The target is a MaoC-like domain-containing protein from a Myxococcales bacterium: MSKDEFSEEQKVDRYRAVFYAGASGDFNPIHIDPSVGEKAGFGGPILHGLCTAAWMVDAVSRHVGDPRKIKSMRTRFSAPVRLGDRLSFKGTLQQENEDGTQTYGIEAVNQDDEAVLKRSTVTVGDV

The starting binder is a nanobody (VHH): DVQLVESGGGLVQPGGSLRLSCAASESISSDYAMAWYRQGPGEQRELVAVIYDEDNTQYADSVKGRFTISRDNAKNMVYLLMSNLRPEDTAVYYCNRDFSGPWGQGTQVTVSS

Folding the sequences together gives this model.
Amino acid sequence: MSKDEFSEEQKVDRYRAVFYAGASGDFNPIHIDPSVGEKAGFGGPILHGLCTAAWMVDAVSRHVGDPRKIKSMRTRFSAPVRLGDRLSFKGTLQQENEDGTQTYGIEAVNQDDEAVLKRSTVTVGDV
Amino acid sequence: DVQLVESGGGLVQPGGSLRLSCAASESISSDYAMAWYRQGPGEQRELVAVIYDEDNTQYADSVKGRFTISRDNAKNMVYLLMSNLRPEDTAVYYCNRDFSGPWGQGTQVTVSS
């Protein structure tokens, strides 16, 4: 019996936060100005949490084959994501719900094996 | 559309302590990174501390070892315990969800003899 699971890699390219800021309207200097990230103790800019969430949802969408099946998500941010990080997303089917939807558990770790998402979920169902 | 209300500020002598509180109008569970910022006179607002899931915390270099962020999800509260306060800690302190707006009114901390 095969397990319903998947994994995907995502590089956080050096321009990602600028592109996401333009798309979202979130220009908080913590995401853009290297000196702000240094003073805050991050060593540089950090990525918007919602950009990481979008990648989580994209990965599930590719796994189930149709983004319209995404019904809900819940993120649990456990550490900052920095520009230049390499994220590994791992998804596993955790629950088939009584209403016919299915819930995937998502974790994401960086290149240092530090979790940036823990116990996050995406629920999918019929269109 | 979460409303965040800061309190607990005041006048304190150098070396003193204060605990700030942030009350939220709706759940601020571990789903959100919660942060404290401060803005000194004529300065830009700067990040002071953040708390992630499972109480993973990060601090600005200027406050590391002196400040402690914590949360009480049952009460929808975030706290900042400030110890060994210095005049340069004088600022209006704001709490924040996910490093974005909206901002509350803040609470004034003044460290002066």
């Amino acid at each position: 019996m095969s397990k319903d699971e998947f994994s995907e890699e995502q590089k956080v390219d050096r321009y990602r936060a600028v592109f996401y800021a333009g798309a979202s309207g979130d220009f908080n200097p913590i995401h853009i100005d290297p000196s702000v990230g240094e003073k805050a103790g991050f060593g540089g800019p950090i990525l918007h949490g919602l950009c990481t969430a979008a990648w989580m949802v994209d990965a599930v969408s590719r796994h189930v084959g149709d983004p319209r099946k995404i019904k809900s998500m819940r993120t649990r941010f456990s550490a900052p994501v920095r520009l230049g990080d390499r994220l590994s997303f791992k998804g596993t089917l955790q629950q088939e719900n009584e209403d016919g939807t299915q819930t995937y558990g998502i974790e994401a770790v960086n290149q240092d094996d530090e979790a940036v998402l823990k116990r996050s979920t995406v629920t999918v169902g019929d269109v | 559309d979460v409303q965040l209300v800061e309190s607990g500020g005041g006048l304190v002598q150098p070396g003193g302590s204060l605990r700030l509180s942030c009350a939220a109008s709706e759940s601020i569970s571990s789903d959100y990174a919660m942060a404290w910022y401060r803005q000194g006179p004529g300065e830009q607002r700067e990040l002071v501390a953040v708390i992630y899931d499972e109480d993973n915390t990060q601090y600005a270099d200027s406050v590391k070892g002196r400040f402690t962020i914590s949360r009480d999800n049952a009460k929808n509260m975030v706290y900042l315990l400030m110890s060994n306060l210095r005049p340069e800690d004088t600022a209006v302190y704001y709490c924040n969800r996910d490093f974005s707006g909206p901002w509350g009114q803040g609470t004034q901390v003044t460290v002066s003899s």

Residues are numbered sequentially along each chain, without an antibody numbering scheme. All structures and binding effects here are model predictions, not experimental findings.

The site centers on the target's Arg74 to Pro80 stretch. Arg74, Arg76, Lys118 and Arg119 form a basic patch, which faces the binder's Asp31 in CDR1 and Asp53 and Glu54 in CDR2. Elsewhere, the target's Phe42 meets the binder's Leu47, Val50 and Gln58, while its Ile30 and Ile46 meet Phe99 in CDR3.

The first design carries D31E/D53I/Q58N. Asp31 forms salt bridges with the target's Arg74 and Arg76. Asp53 pairs with target Arg119, rests on Ser78 and makes a backbone hydrogen bond with Phe77, while Gln58 lies against target Phe42. The combination is predicted to boost binding and becomes the best design so far. Glu31 pairs with target Arg76 and Arg119. Ile53 keeps the backbone bond and packs against target Arg76, Phe77, Ser78 and Lys118, and Asn58 adds a hydrogen bond to the target's Ala40 backbone. The added packing and bonding may outweigh the charge lost at 53.

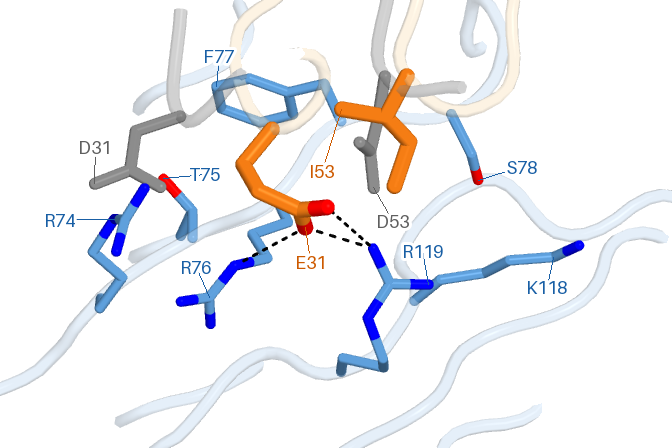
D53I and D31E beside target Arg74, Arg76, Phe77 and Arg119, with old side chains in gray, new ones in orange and target residues in blue. In every panel, a dashed line is a polar contact in that particular model; the text counts only contacts that most of the models share.

Next comes A33V/Y52R/E54D. Ala33 only grazes target Phe77, Tyr52 lies across Phe77 to Pro80, and Glu54 forms salt bridges with Lys118 and Arg119. These edits are predicted to diminish binding sharply, and no reliable complex emerges. Arginine replaces an aromatic ring with a positive charge near a basic surface, and aspartate shortens the acid's reach, so either could be responsible.

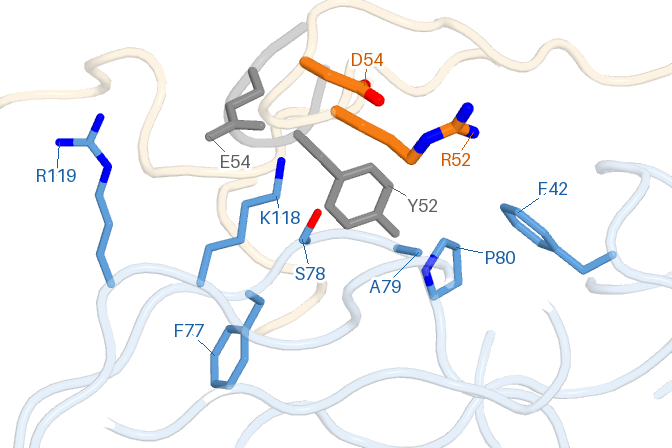
Y52R and E54D with target Phe77 to Pro80, Lys118 and Arg119.

I53A/N58T alters the isoleucine that covers target Arg76 to Ser78 and Lys118, and the asparagine that touches Ala40 and Phe42. The pair is predicted to boost binding and is carried forward. Ala53 retains the backbone bond to target Phe77, suggesting that this position needs little side chain, and Thr58 fits against target Gly41 and Phe42. The binder's Ser30 gains a hydrogen bond to target Arg76, while Glu54 loses its salt bridge to Lys118.

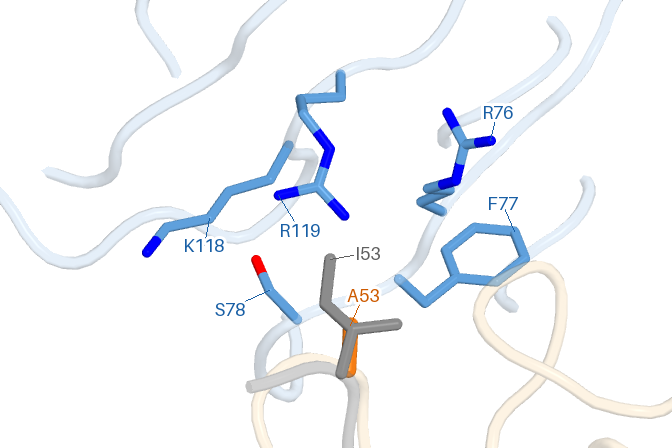
I53A with target Arg76, Phe77, Ser78 and Lys118.

In the best design so far, Glu31 now pairs with target Arg74, Val50 touches Phe42, and Thr58 sits on Gly41 and Phe42. E31L/V50Y/T58S changes all three and is predicted to diminish binding greatly, leaving the docking uncertain. Leucine cannot form the salt bridge, tyrosine may crowd target Phe42, and serine lacks threonine's methyl group. Their effects cannot be separated.

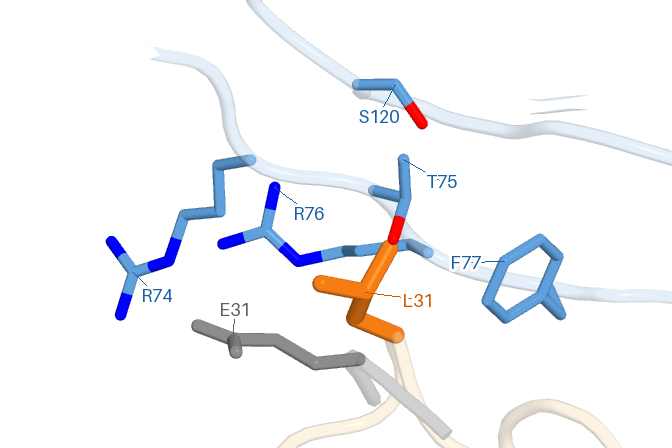
E31L laid onto the earlier design's pose, near target Arg74 to Phe77.

E31D/T58Q restores the starting residues at the contacts with target Arg74 and with Gly41 and Phe42. This is predicted to diminish binding, so Glu31 and Thr58 stay. Asp31 forms salt bridges with target Arg74 and Arg76, and Gln58 hydrogen-bonds to the Gly41 backbone while still touching Phe42. These contacts look reasonable and do not explain the decline.

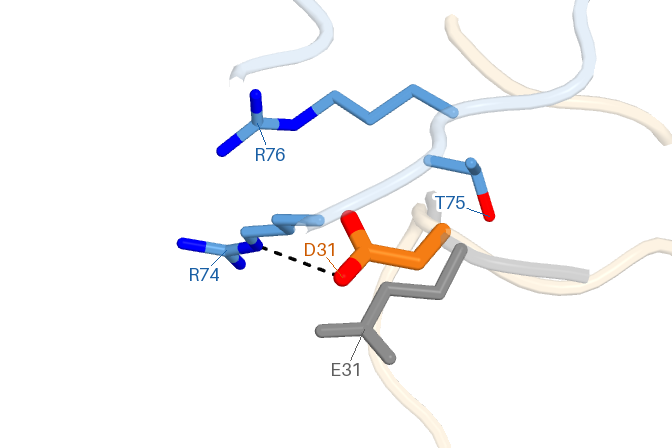
E31D with target Arg74, Thr75 and Arg76.

Y32F/V50W edits a CDR1 tyrosine that only brushes target Phe77 and the valine against Phe42. The design is predicted to diminish binding substantially. Phe32 has no consistent contact with the target, while Trp50 lies against target Ala40 and Phe42. The contacts offer no clear cause, but both designs with a large aromatic at 50 fare badly, which hints at limited room there.

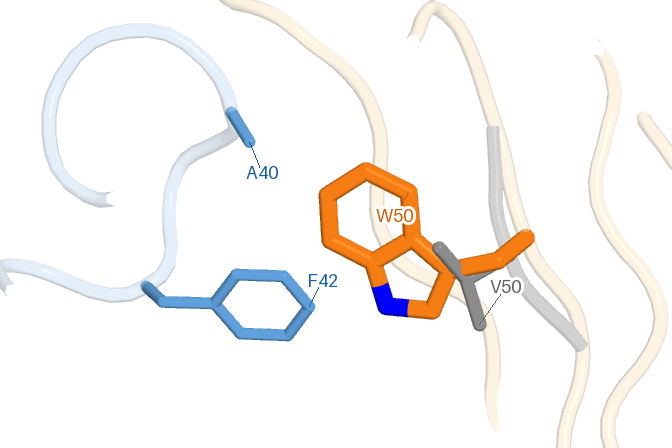
V50W with target Ala40 and Phe42.

In S30R/E31D, the outgoing serine hydrogen-bonds to target Arg76 and the glutamate pairs with Arg74. Predicted binding is essentially unchanged, and the edits are not kept. Arg30 packs against target Arg76 but brings its charge close to both arginines. Asp31 keeps the Arg74 salt bridge and gains a backbone hydrogen bond with target Phe77. The new contacts may offset the repulsion.

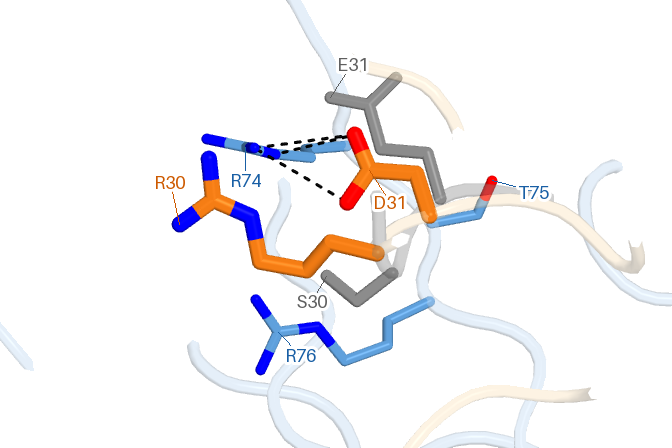
E31D and S30R with target Arg74, Thr75 and Arg76.

S30D/A33K replaces the same serine beside target Arg76, along with the alanine that scarcely reaches Phe77. Together they are predicted to boost binding, and this becomes the best design so far. Asp30 forms salt bridges with target Arg76 and Arg119, and Lys33 packs against Phe77. The binder's Ala60 gains a backbone hydrogen bond with target Ala40, while Val50 loses contact with Phe42. Better charge matching and the longer reach of lysine may both contribute.

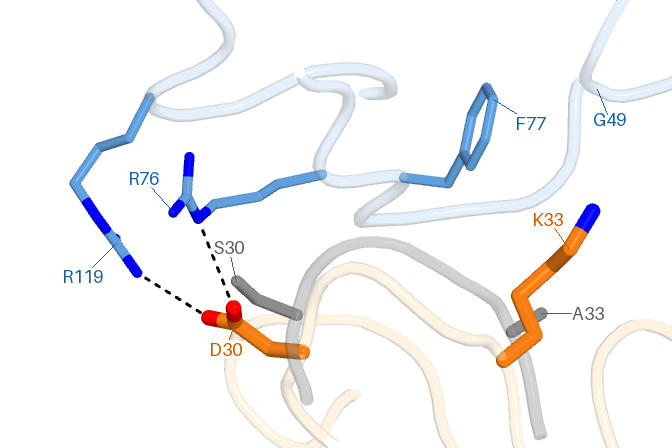
S30D and A33K with target Arg76, Phe77 and Arg119.

Ala53 now nestles against target Arg76 and Ser78, its backbone bonded to Phe77, and Thr58 still covers Gly41 and Phe42. With A53K/T58S, the edits are predicted to diminish binding severely, and the binder finds no dependable position. Lysine would place a positive charge amid the target's basic residues. However, Ser58 also appeared in an earlier large loss and may share the blame.

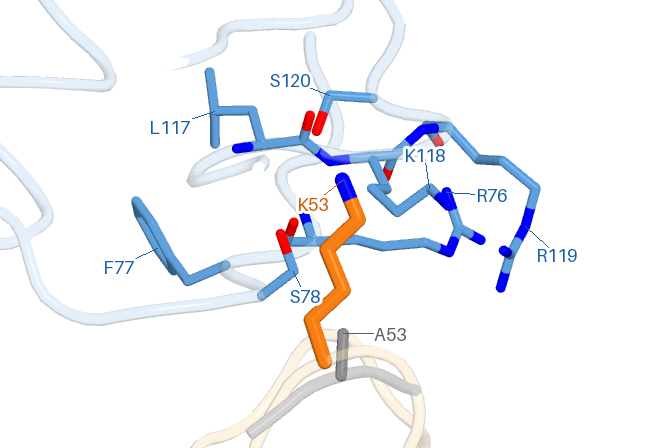
A53K laid onto the earlier design's pose, among target Arg76, Ser78, Lys118 and Arg119.

Y52T/F99S replaces two aromatics. Tyr52 spans target Phe77 to Pro80, and Phe99 packs against Ile46 while its backbone hydrogen-bonds to Asn28. The change is predicted to diminish binding by a wide margin, with no trustworthy docked structure. Small polar side chains probably leave both surfaces poorly covered.

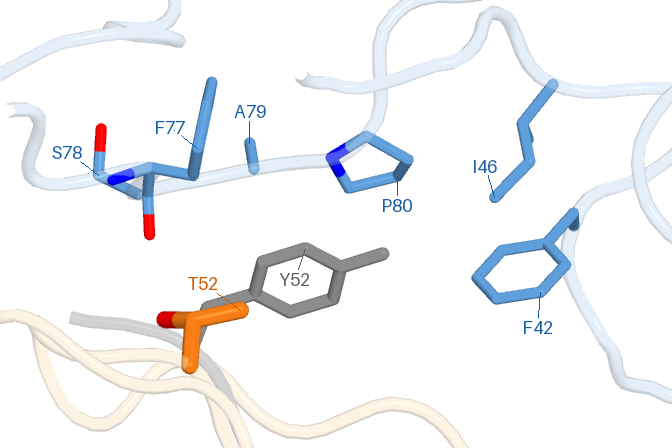
Y52T laid onto the earlier design's pose, beside target Phe77 to Pro80.

E54Q/N56T/Y59E falls within CDR2. Glu54 rests on target Lys118 and pairs with Arg119, Asn56 hydrogen-bonds to the Ser78 backbone, and Tyr59 lightly touches Ala40 and Gly41. The set is predicted to diminish binding and is dropped. Gln54 only skims target Lys118 and Arg119, whereas Thr56 keeps the Ser78 bond and Glu59 remains peripheral. The lost salt bridge is a plausible cause, though the bond between binder Ala60 and target Ala40 also disappears.

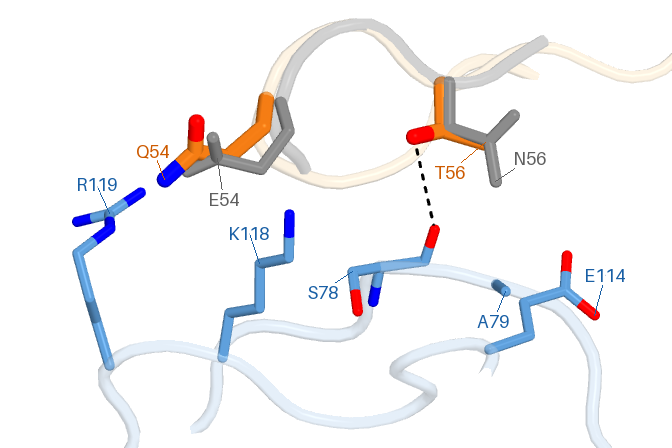
E54Q and N56T with target Ser78, Lys118 and Arg119.

D30T/A53P/N56S acts on Asp30's salt bridges to target Arg76 and Arg119, Ala53's contact with Arg76 to Ser78, and Asn56's bond to Ser78. It is predicted to diminish binding markedly, and the model cannot settle on a complex. Threonine removes a charge, and proline has no backbone NH and restricts the loop's shape, which could disrupt the pairing with target Phe77.

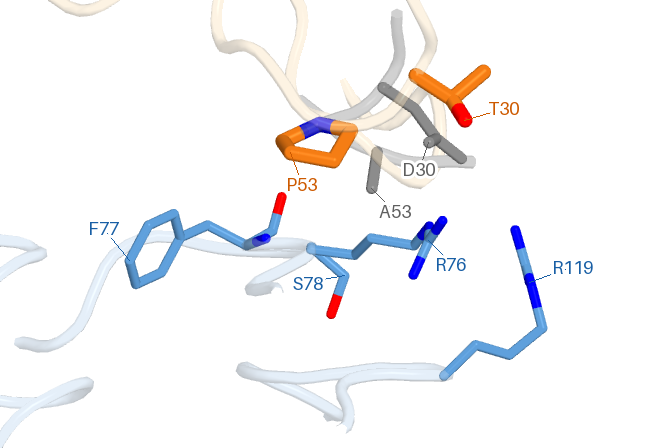
A53P and D30T laid onto the earlier design's pose, near target Arg76, Phe77, Ser78 and Arg119.

The ring over target Phe77 to Pro80 and the acid paired with Arg119 change together in Y52T/E54K. This is predicted to diminish binding steeply, with no reliable placement of the binder. Beyond the loss of the ring, Lys54 would probably be repelled by target Lys118 and Arg119.

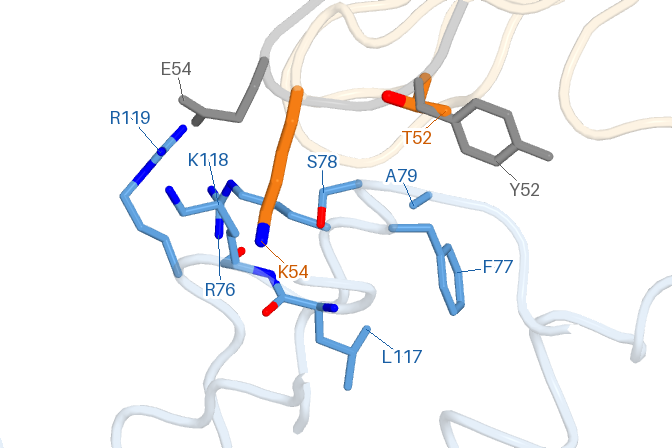
Y52T and E54K laid onto the earlier design's pose, with target Phe77, Ser78, Lys118 and Arg119.

Y52T/Y59L/F99M combines the same edit at 52 with changes to Tyr59, at the edge of target Ala40 and Gly41, and Phe99, against Ile46. It too is predicted to diminish binding greatly, and the docking is unresolved. Keeping position 99 hydrophobic does not rescue the design, which casts more suspicion on Thr52.

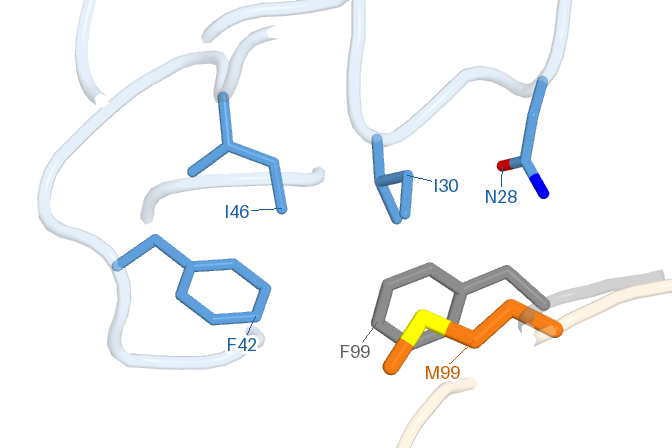
F99M laid onto the earlier design's pose, with target Asn28, Ile30, Phe42 and Ile46.

D30W/E31Q/Y52H edits the CDR1 acids that engage target Arg74, Arg76 and Arg119, plus the tyrosine on Phe77 to Pro80. These edits are predicted to diminish binding heavily and yield no credible complex. Neither replacement in CDR1 can form a salt bridge, and histidine's smaller, more polar ring may cover the target less well.

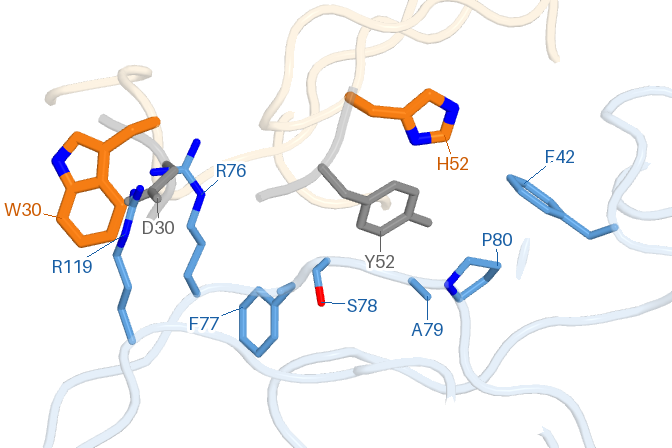
Y52H and D30W with target Arg76, Phe77 to Pro80 and Arg119.

In D30S/K33A/E54D, the outgoing Asp30 pairs with target Arg76 and Arg119, Lys33 leans on Phe77, and Glu54 meets Lys118 and Arg119. The design is predicted to diminish binding sharply, and its orientation on the target is uncertain. Ser30 and Ala33 simply restore the earlier best design produced by I53A/N58T, which did dock, so the loss of docking points to E54D. Side-chain length seems to matter here, since a design with the uncharged but longer Gln54 stayed docked.

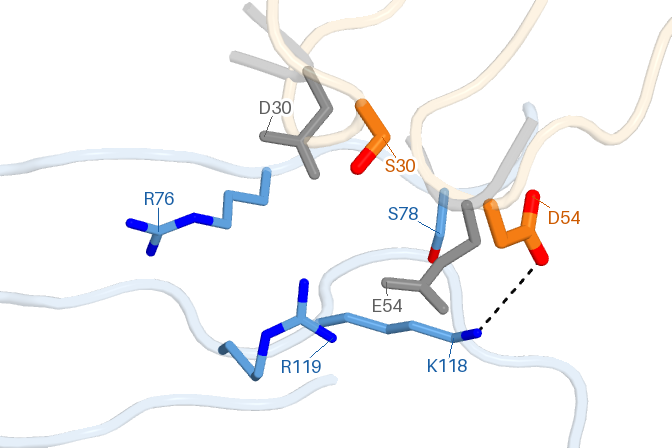
E54D and D30S with target Arg76, Ser78, Lys118 and Arg119.

Y52T/N56R changes the tyrosine along target Phe77 to Pro80 and the asparagine bonded to the Ser78 backbone. Once again the edits are predicted to diminish binding greatly, without a dependable complex. Arginine may be too long for the backbone bond, but Thr52 accompanies the same result with every set of partner edits and is the stronger suspect.

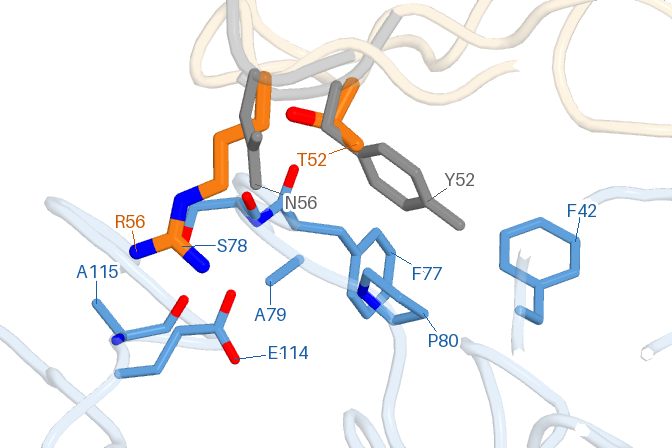
Y52T and N56R laid onto the earlier design's pose, with target Phe77 to Pro80 and Glu114.

The best design overall carries S30D/D31E/A33K/D53A/Q58T relative to the start. These edits are predicted to boost binding greatly, and the interface is modelled with confidence.

Its sequence is: DVQLVESGGGLVQPGGSLRLSCAASESISDEYKMAWYRQGPGEQRELVAVIYAEDNTTYADSVKGRFTISRDNAKNMVYLLMSNLRPEDTAVYYCNRDFSGPWGQGTQVTVSS

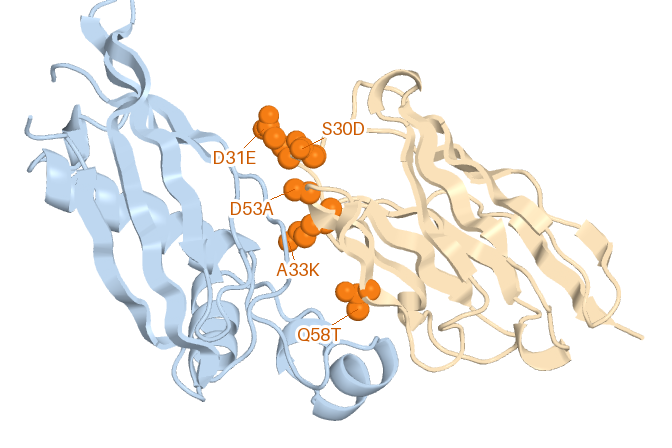
The whole final complex, with the target in pale blue, the binder in pale orange and the side chains that differ from the start as orange spheres.

The predictions favor a binder that presents acids to the target's basic patch: Asp30 toward Arg76 and Arg119, Glu31 toward Arg74, and a full-length Glu54 toward Lys118 and Arg119. Along the target's Phe77 to Pro80, they favor Tyr52 for broad packing, Lys33 against Phe77, a small Ala53 with its backbone free to hydrogen-bond, and a short polar residue such as Asn56. Around target Phe42, the favored arrangement has a compact Thr58, a modest Val50 and the framework's Leu47, with the Ala60 and Asp61 backbones bonded to target Ala40 and Lys39. The binder's Phe99 supplies hydrophobic cover for target Ile46.

The predictions argue against replacing Tyr52, shortening Glu54 or removing the CDR1 acids. They also disfavor lysine at 53 or 54, proline at 53, large aromatics at 50 and serine at 58. Apart from E54D, these warnings rest on combined edits, so the share belonging to each remains an inference.